# Refining a minibinder against a DUF5082 domain-containing protein

The binder covered a long, mostly helical face of its target, a DUF5082 domain-containing protein from Bacillota (possibly one domain of it). Hydrophobic side chains ran along this face, with charged residues and loops at its edges. The 93-residue minibinder lay against it with two helices. All structures and binding outcomes here came from computation, not experiment.

Target sequence: MSKSELIAQINKIHAIVNTSREKLKKLLAAKSKVDTIEIALKYIPENAESIKDSYDLYGAPYDVMATDEKQVITQANTDFKKVRETVSNELEQAIKQENTIISSNSYLLESLQKQLS

Starting binder: DKEDALKFQKKHKRSTAKGIKKKIKKFEKYIEDVIWYIFDDDDDDDDDDEKSNTYKKNLKNLEKALDDISDKVEKWLNPDDDDDFFYDDYEKR

Folding the sequences together gives this model.
């Protein structure tokens, strides 16, 4: 391989590594944002108990309403956790791919630079 | 008074639904950002390949999961008569 061909190949690998590093930076920022999303929509029991006591709400209709709200919140929290986990796993796989591209191409770059010297 | 208590309960349900809808919008934006990174990672300006179609399917699956949460919340808030009002058909607010 001529020196001119080595230099051209080295420049291509530099571009690949630089592109992967920029993508990795974006992926890491996105994963950090996703992993820090607060999921916990909490049922607020003191509001429910205060409503029951303050407004004279008694019996099965109130208990059914309080149970229904708790179920909606619990199901929403469960579904949000699944969405967060799915997105975080996709980002982690993309991060692993970029790290592999960087590592293998950095090794190849070192080999080609030795050939040039 | 029972009428006042029922009005207060409905206000509380609206507050809960609003909180859940805010989280849905936040997750939708994060899903859009993830799809941006995934498509940009595999897009080399040649064509739309089979890998791009697989990512679009994954996007639809994730958005459907969020839409299912929104549908459950709307049904819980308005159980009787809003079957025909999906805000999917309207411009974002």
């Amino acid at each position: 391989m001529s020196k001119s061909e080595l230099i051209a190949q080295i420049n291509k690998i530099h571009a690949i590594v630089n592109t992967s590093r920029e993508k990795l930076k974006k992926l890491l920022a996105a994963k950090s944002k996703v992993d820090t999303i607060e999921i916990a929509l909490k049922y607020i029991p003191e509001n429910a108990e205060s409503i029951k006591d303050s407004y004279d709400l008694y019996g099965a209709p109130y208990d059914v309403m309080a149970t229904d709200e708790k179920q909606v919140i619990t199901q929403a929290n469960t579904d949000f956790k699944k969405v967060r986990e799915t997105v975080s796993n996709e980002l982690e796989q993309a991060i692993k791919q970029e790290n592999t591209i960087i590592s293998s191409n950095s090794y190849l770059l070192e080999s080609l630079q030795k050939q040039l010297s | 008074d029972k009428e006042d208590a029922l009005k207060f309960q409905k206000k509380h349900k609206r507050s809960t639904a609003k909180g859940i809808k805010k989280k849905i919008k936040k997750f939708e934006k994060y899903i859009e950002d993830v799809i941006w990174y995934i498509f940009d990672d595999d897009d080399d300006d040649d064509d739309d390949d089979e890998k791009s179609n697989t990512y679009k399917k994954n996007l639809k699956n994730l958005e459907k999961a969020l839409d299912d949460i929104s549908d459950k919340v709307e049904k819980w808030l308005n159980p009787d008569d809003d079957d025909d009002f999906f805000y999917d058909d309207y411009e974002k607010r």

Each round altered the best binder so far, called the running best, and was compared with it.

## Round 1: Positions 30 and 41

Isoleucine went in place of Tyr30, which lay against target Lys33 and Ile37 from the first helix, and histidine in place of Asp41, a loop residue with no steady contact. Predicted affinity rose, and both replacements were carried forward.

Ile30 kept the old contacts and added target Val34, while His41 reached target Lys23. A compact aliphatic side chain may suit the patch around position 30, but neither replacement can be credited alone.

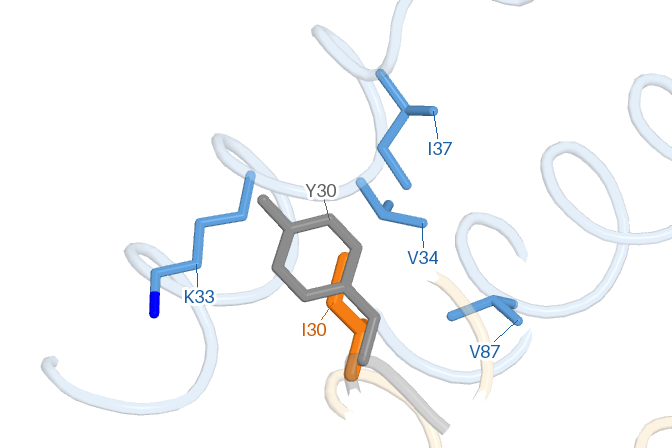
Isoleucine (orange) in place of Tyr30 (gray), with target Lys33, Val34, Ile37 and Val87 in blue. Each close-up shows one of several predicted models, with close polar atoms joined by dashes; the description keeps to bonds found in a majority of the models.

## Round 2: Position 8

Tyrosine was tried in place of Phe8, which touched target Leu57 from the first helix. Predicted affinity held steady, and phenylalanine stayed.

The new ring met target Ile51 instead, and its hydroxyl brought no evident benefit.

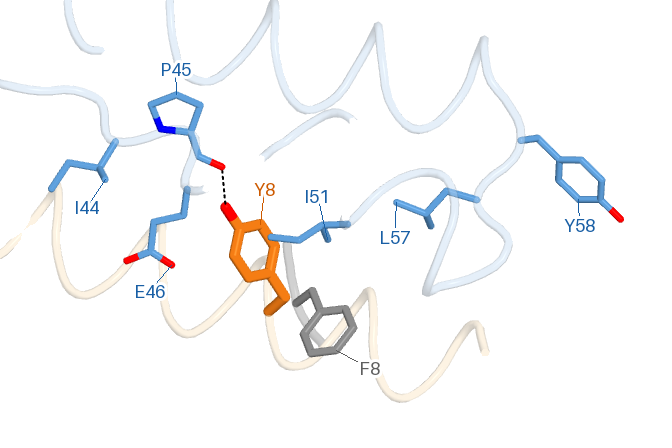
Tyrosine in place of Phe8, with target Glu46, Ile51 and Leu57.

## Round 3: Position 30

Valine went in place of Ile30, which contacted target Lys33, Val34 and Ile37. The variant performed about equally in silico and was not kept.

Valine reached the same residues, and binder Asp33 gained a salt bridge to target Lys33. Either branched side chain seemed sufficient.

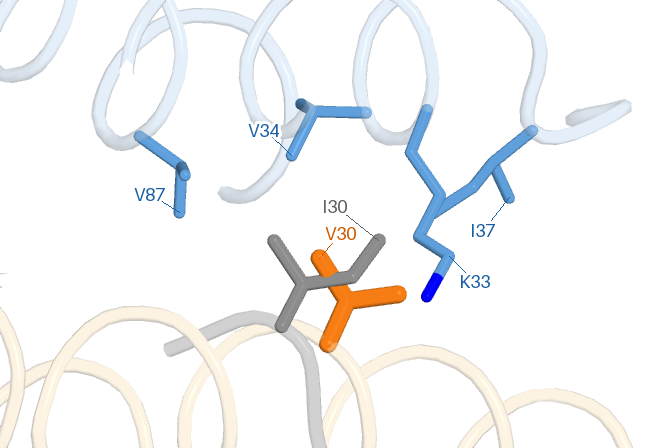
Valine in place of Ile30, with target Lys33, Val34 and Ile37.

## Round 4: Position 69

On the second helix, phenylalanine was put in place of Ile69, a neighbor of target Asp79 and Phe80. The design was predicted to bind about as well, so isoleucine remained.

The ring touched target Ala76 and Phe80, but binder Lys72 lost its salt bridge to target Asp79. Gains and losses may have canceled.

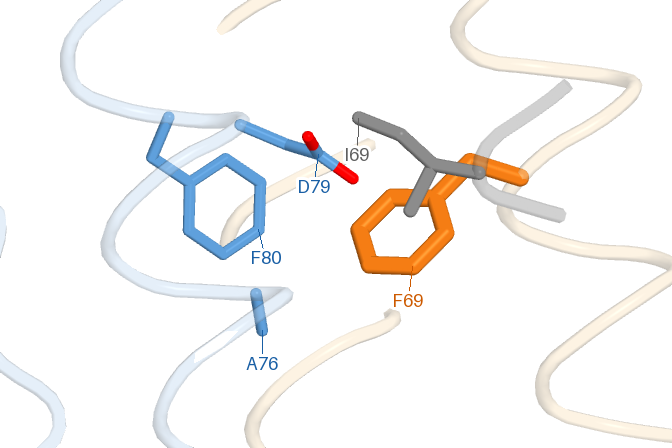
Phenylalanine in place of Ile69, with target Ala76, Asp79 and Phe80.

## Round 5: Position 62

Valine went in place of Leu62, which rested on target Val83, Thr86 and Val87 from the second helix. This design outperformed the running best in silico and succeeded it.

Val62 kept those partners. Binder Leu59 now reached target Val87 and Glu90, and binder Tyr55 hydrogen-bonded to the backbone of target Gln93. The shorter side chain may have let the helix settle closer.

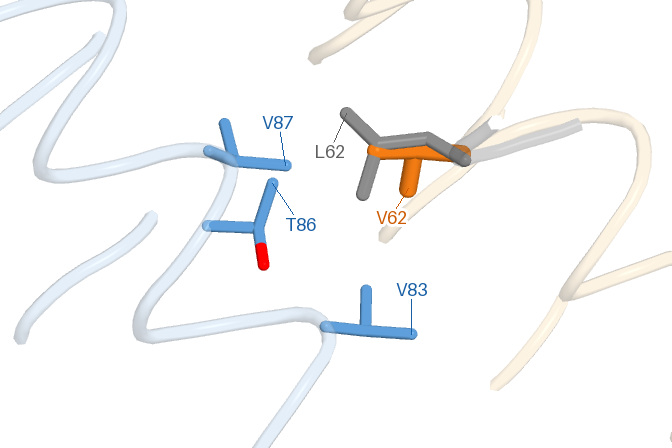
Valine in place of Leu62, with target Val83, Thr86 and Val87.

## Round 6: Position 66

One helical turn along, phenylalanine was tried in place of Leu66, which contacted target Phe80 and Val83. Predicted affinity fell sharply, and leucine was retained.

The ring met the same residues, but despite some gains elsewhere, binder Ile20 lost target Phe80, binder Ile30 lost target Val34, and the backbone hydrogen bond from binder Tyr55 disappeared. Extra bulk probably disturbed the seating of both helices.

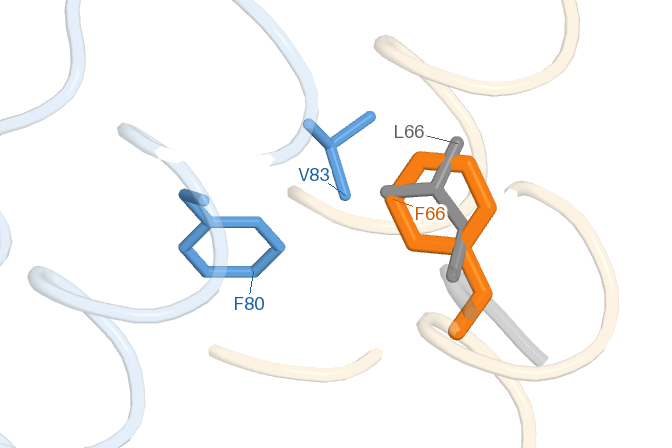
Phenylalanine in place of Leu66, with target Phe80 and Val83.

## Round 7: Position 12

Arginine went in place of His12, a first-helix residue hydrogen-bonded to target Glu69. Predicted binding was essentially unchanged, and histidine stayed.

Arg12 formed a salt bridge with the same glutamate. Either polar partner apparently served, perhaps because water weakens exposed charge pairs.

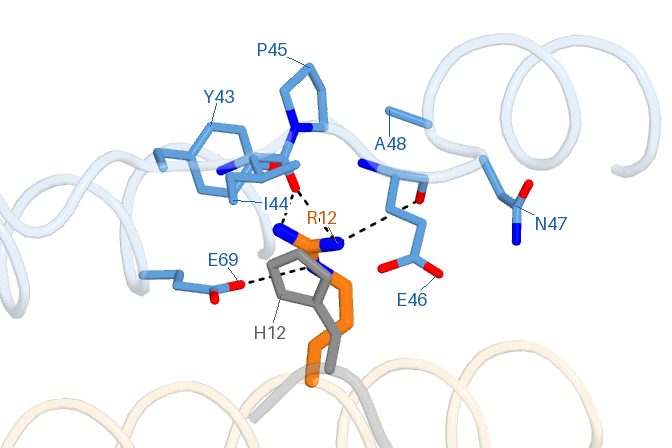
Arginine in place of His12, with target Tyr43, Glu46 and Glu69.

## Round 8: Position 27

Leucine was put in place of Phe27, whose ring reached from the first helix to target Ile37, Phe80, Val83 and Arg84. The result was expected to be a much weaker binder and was dropped.

Leu27 retained only target Ile37 and Phe80, and binder Tyr55 lost its backbone hydrogen bond. Leucine seemed too small to span the site.

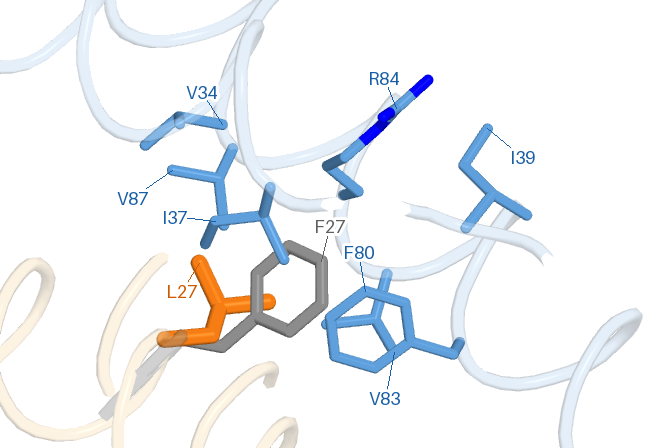
Leucine in place of Phe27, with target Ile37, Phe80, Val83 and Arg84.

## Round 9: Position 27

Next came methionine in place of Phe27, amid the same target residues. It underperformed by a wide margin in silico, so phenylalanine remained.

Met27 likewise missed target Val83 and Arg84, and binder Lys23 and Tyr55 each lost a hydrogen bond to the target's backbone. A flexible hydrophobic chain apparently could not substitute for a broad, flat ring.

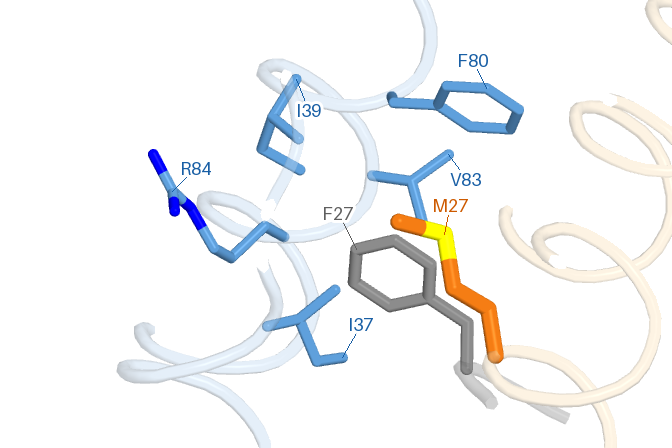
Methionine in place of Phe27, with target Ile37, Phe80, Val83 and Arg84.

## Round 10: Positions 6 and 27

Phenylalanine in place of Leu6, a first-helix residue without steady target contact, accompanied leucine in place of Phe27, the ring beside target Phe80. The pair was predicted to bind far worse and was discarded.

Phe6 found no partner, and Leu27 again lost target Val83 and Arg84. As round 8 showed, Leu27 alone could account for a large drop.

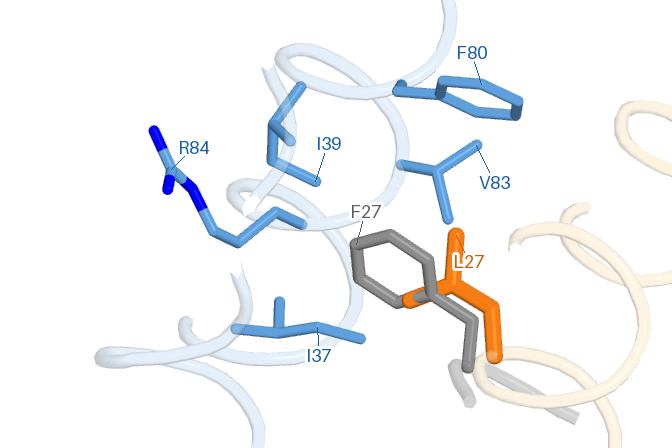
Leucine in place of Phe27, with target Ile37, Ile39, Phe80, Val83 and Arg84.

## Round 11: Position 15

Glycine went in place of Ser15, on the first helix and without steady target contact. Predicted affinity hardly moved, and serine stayed.

Gly15 only grazed target Tyr43, suggesting that this position contributed little.

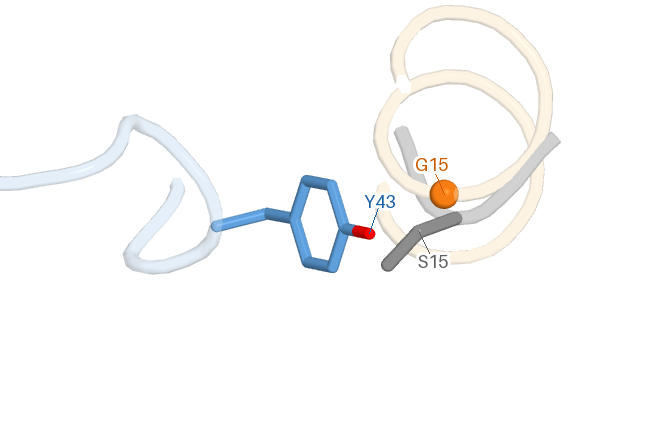
Glycine in place of Ser15, with target Tyr43.

## Round 12: Position 58

Phenylalanine was tried in place of Asn58, which hydrogen-bonded to target Glu90 from the second helix. The variant was expected to be a weaker binder and was set aside.

The ring touched target Thr86, Val87 and Glu90 but could not make the hydrogen bond. Binder Phe27 also lost target Arg84, and binder Ile30 lost target Lys33 and Val34. The added hydrophobic contact probably did not repay these losses.

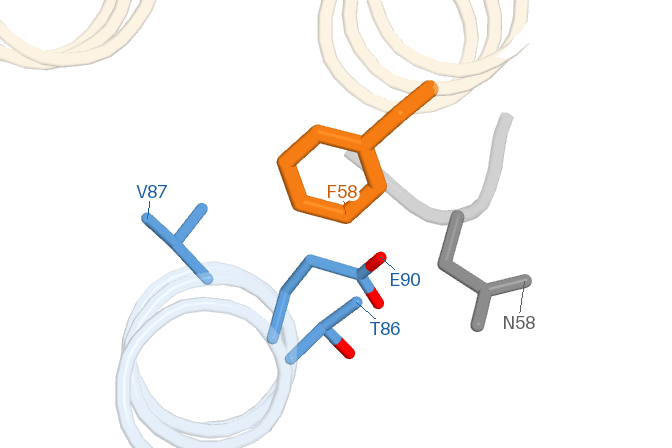
Phenylalanine in place of Asn58, with target Thr86, Val87 and Glu90.

## Round 13: Position 24

Valine went in place of Ile24, which leaned on target Phe80 from the first helix. The two designs were about level in silico, so isoleucine was kept.

Valine still reached that ring, and the missing carbon seemed dispensable.

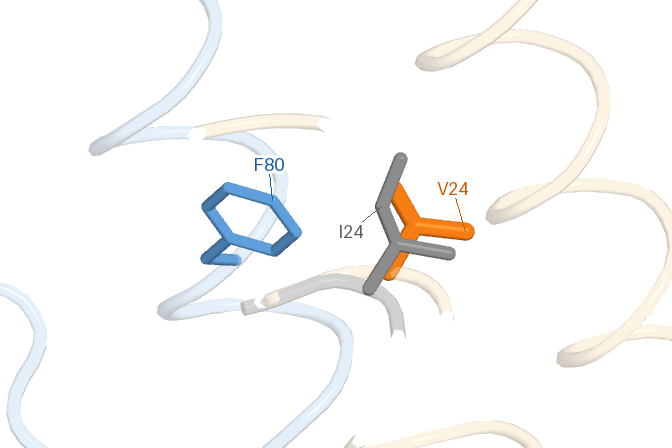
Valine in place of Ile24, with target Phe80.

## Round 14: Position 23

Isoleucine was put in place of the binder's Lys23. This first-helix lysine touched target Ile37, Ile39 and Phe80 and hydrogen-bonded to the backbone of target Glu38 and Ile39. The design was predicted to bind better and became the running best.

Ile23 gave up those hydrogen bonds and nestled against target Leu41 and Phe80, while binder His12 gained target Tyr43. Such hydrophobic surroundings probably suited isoleucine better than a charged group that is costly to pull from water.

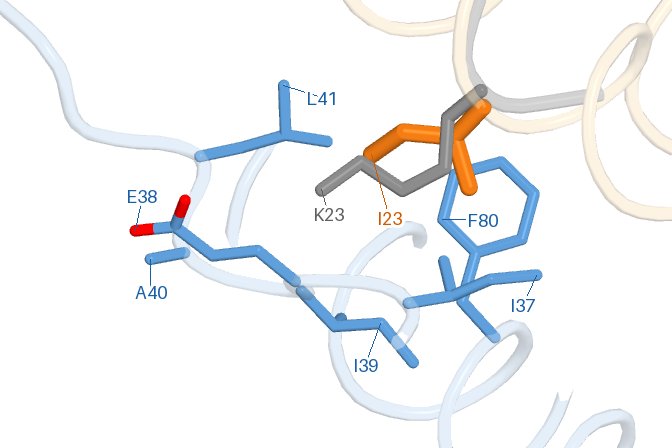
Isoleucine in place of binder Lys23, with target Glu38, Ile39, Leu41 and Phe80.

## Round 15: Positions 8 and 76

Tyrosine went in place of both Phe8, now touching target Glu46 and Ile51, and Trp76. From the second helix, that tryptophan contacted target Glu69 and Val72 and hydrogen-bonded to target Asp68. Predicted affinity fell steeply, and neither replacement was kept.

Tyr8 only brushed target Ile51, Tyr76 retained just target Val72, and the binder shifted, breaking the hydrogen bond from its Thr16 to target Glu69. Since Tyr8 had been neutral in an earlier design, losing tryptophan was the likelier cause, though that was never tested alone.

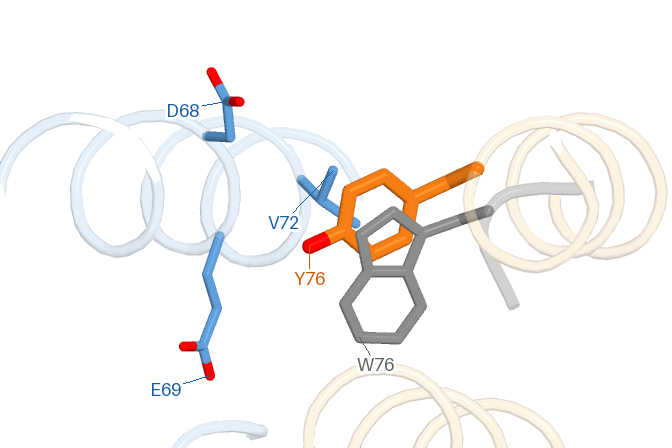
Tyrosine in place of Trp76, with target Asp68, Glu69 and Val72.

## Round 16: Positions 1 and 27

Tryptophan went in place of Asp1, which grazed target Tyr55 from the chain's start, and serine in place of Phe27, then contacting target Ile37, Ile39, Phe80, Val83 and Arg84. The variant underperformed badly in silico and was dropped.

Trp1 made no steady contact, Ser27 kept only target Phe80, and the binder moved on the target. Emptying the ring's site was a plausible cause, consistent with leucine and methionine, although serine was not tried separately.

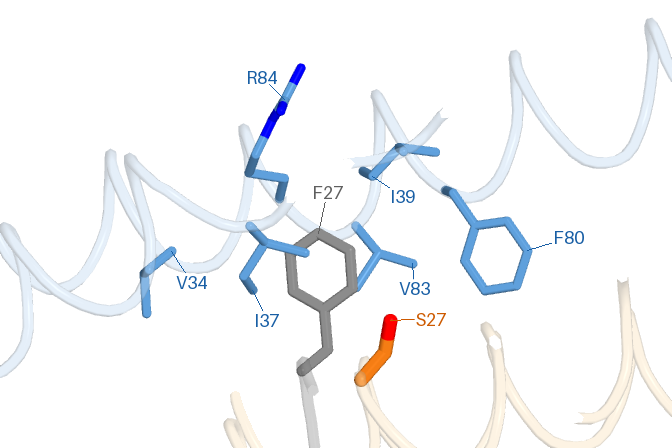
Serine in place of Phe27, with target Ile37, Ile39, Phe80, Val83 and Arg84.

## Round 17: Positions 1 and 12

Serine went in place of Asp1, at the fringe near target Tyr55, and arginine in place of His12. The histidine now touched target Tyr43 and Pro45 and hydrogen-bonded to target Glu69 and the Ile44 backbone. Predicted affinity stayed about the same, and the running best stood.

Ser1 skimmed target Tyr55 and Asp56. Arg12 kept the backbone bond and formed salt bridges with target Glu46 and Glu69, but left Tyr43 and Pro45, perhaps an even trade.

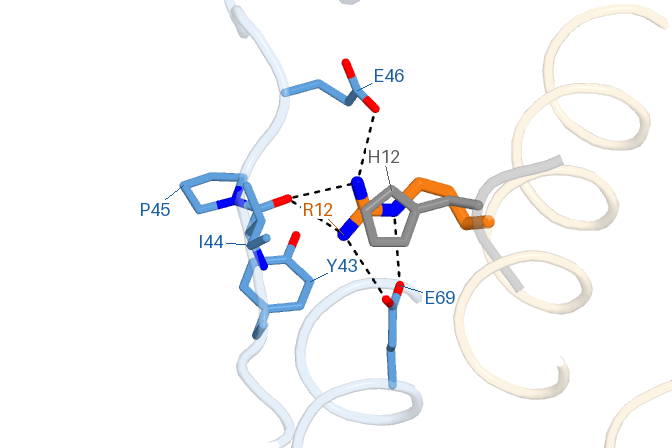
Arginine in place of His12, with target Tyr43, Ile44, Pro45, Glu46 and Glu69.

## The final design

The best design overall came from round 14 and carried Ile23, Ile30, His41 and Val62. It was predicted to bind far better than the starting binder, with a confidently modelled interface.

Final binder: DKEDALKFQKKHKRSTAKGIKKIIKKFEKIIEDVIWYIFDHDDDDDDDDEKSNTYKKNLKNVEKALDDISDKVEKWLNPDDDDDFFYDDYEKR

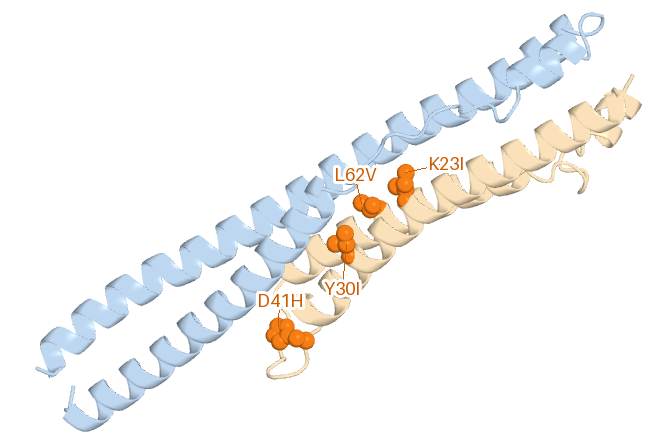
The final complex, with the target pale blue, the binder pale orange and the side chains that differ from the start as orange spheres.

## What this target wants from a binder

The predictions favored a closely fitted hydrophobic core around target Phe80, Val83 and Val87. On the binder, that meant phenylalanine at 27, leucine rather than phenylalanine at 66, valine rather than leucine at 62, and isoleucine rather than lysine at 23. Positions 24 and 30 accepted isoleucine or valine, and 69 accepted isoleucine or phenylalanine.

Around the core, the predictions favored hydrogen-bonding partners for the target's acidic residues: binder Asn58 for Glu90, histidine or arginine at 12 for Glu69, and probably binder Trp76 for Asp68. Extra salt bridges brought no clear predicted gain. The replacements to avoid were those that removed the ring at 27, added bulk at 66, or traded the hydrogen bond at 58 for a hydrophobic ring.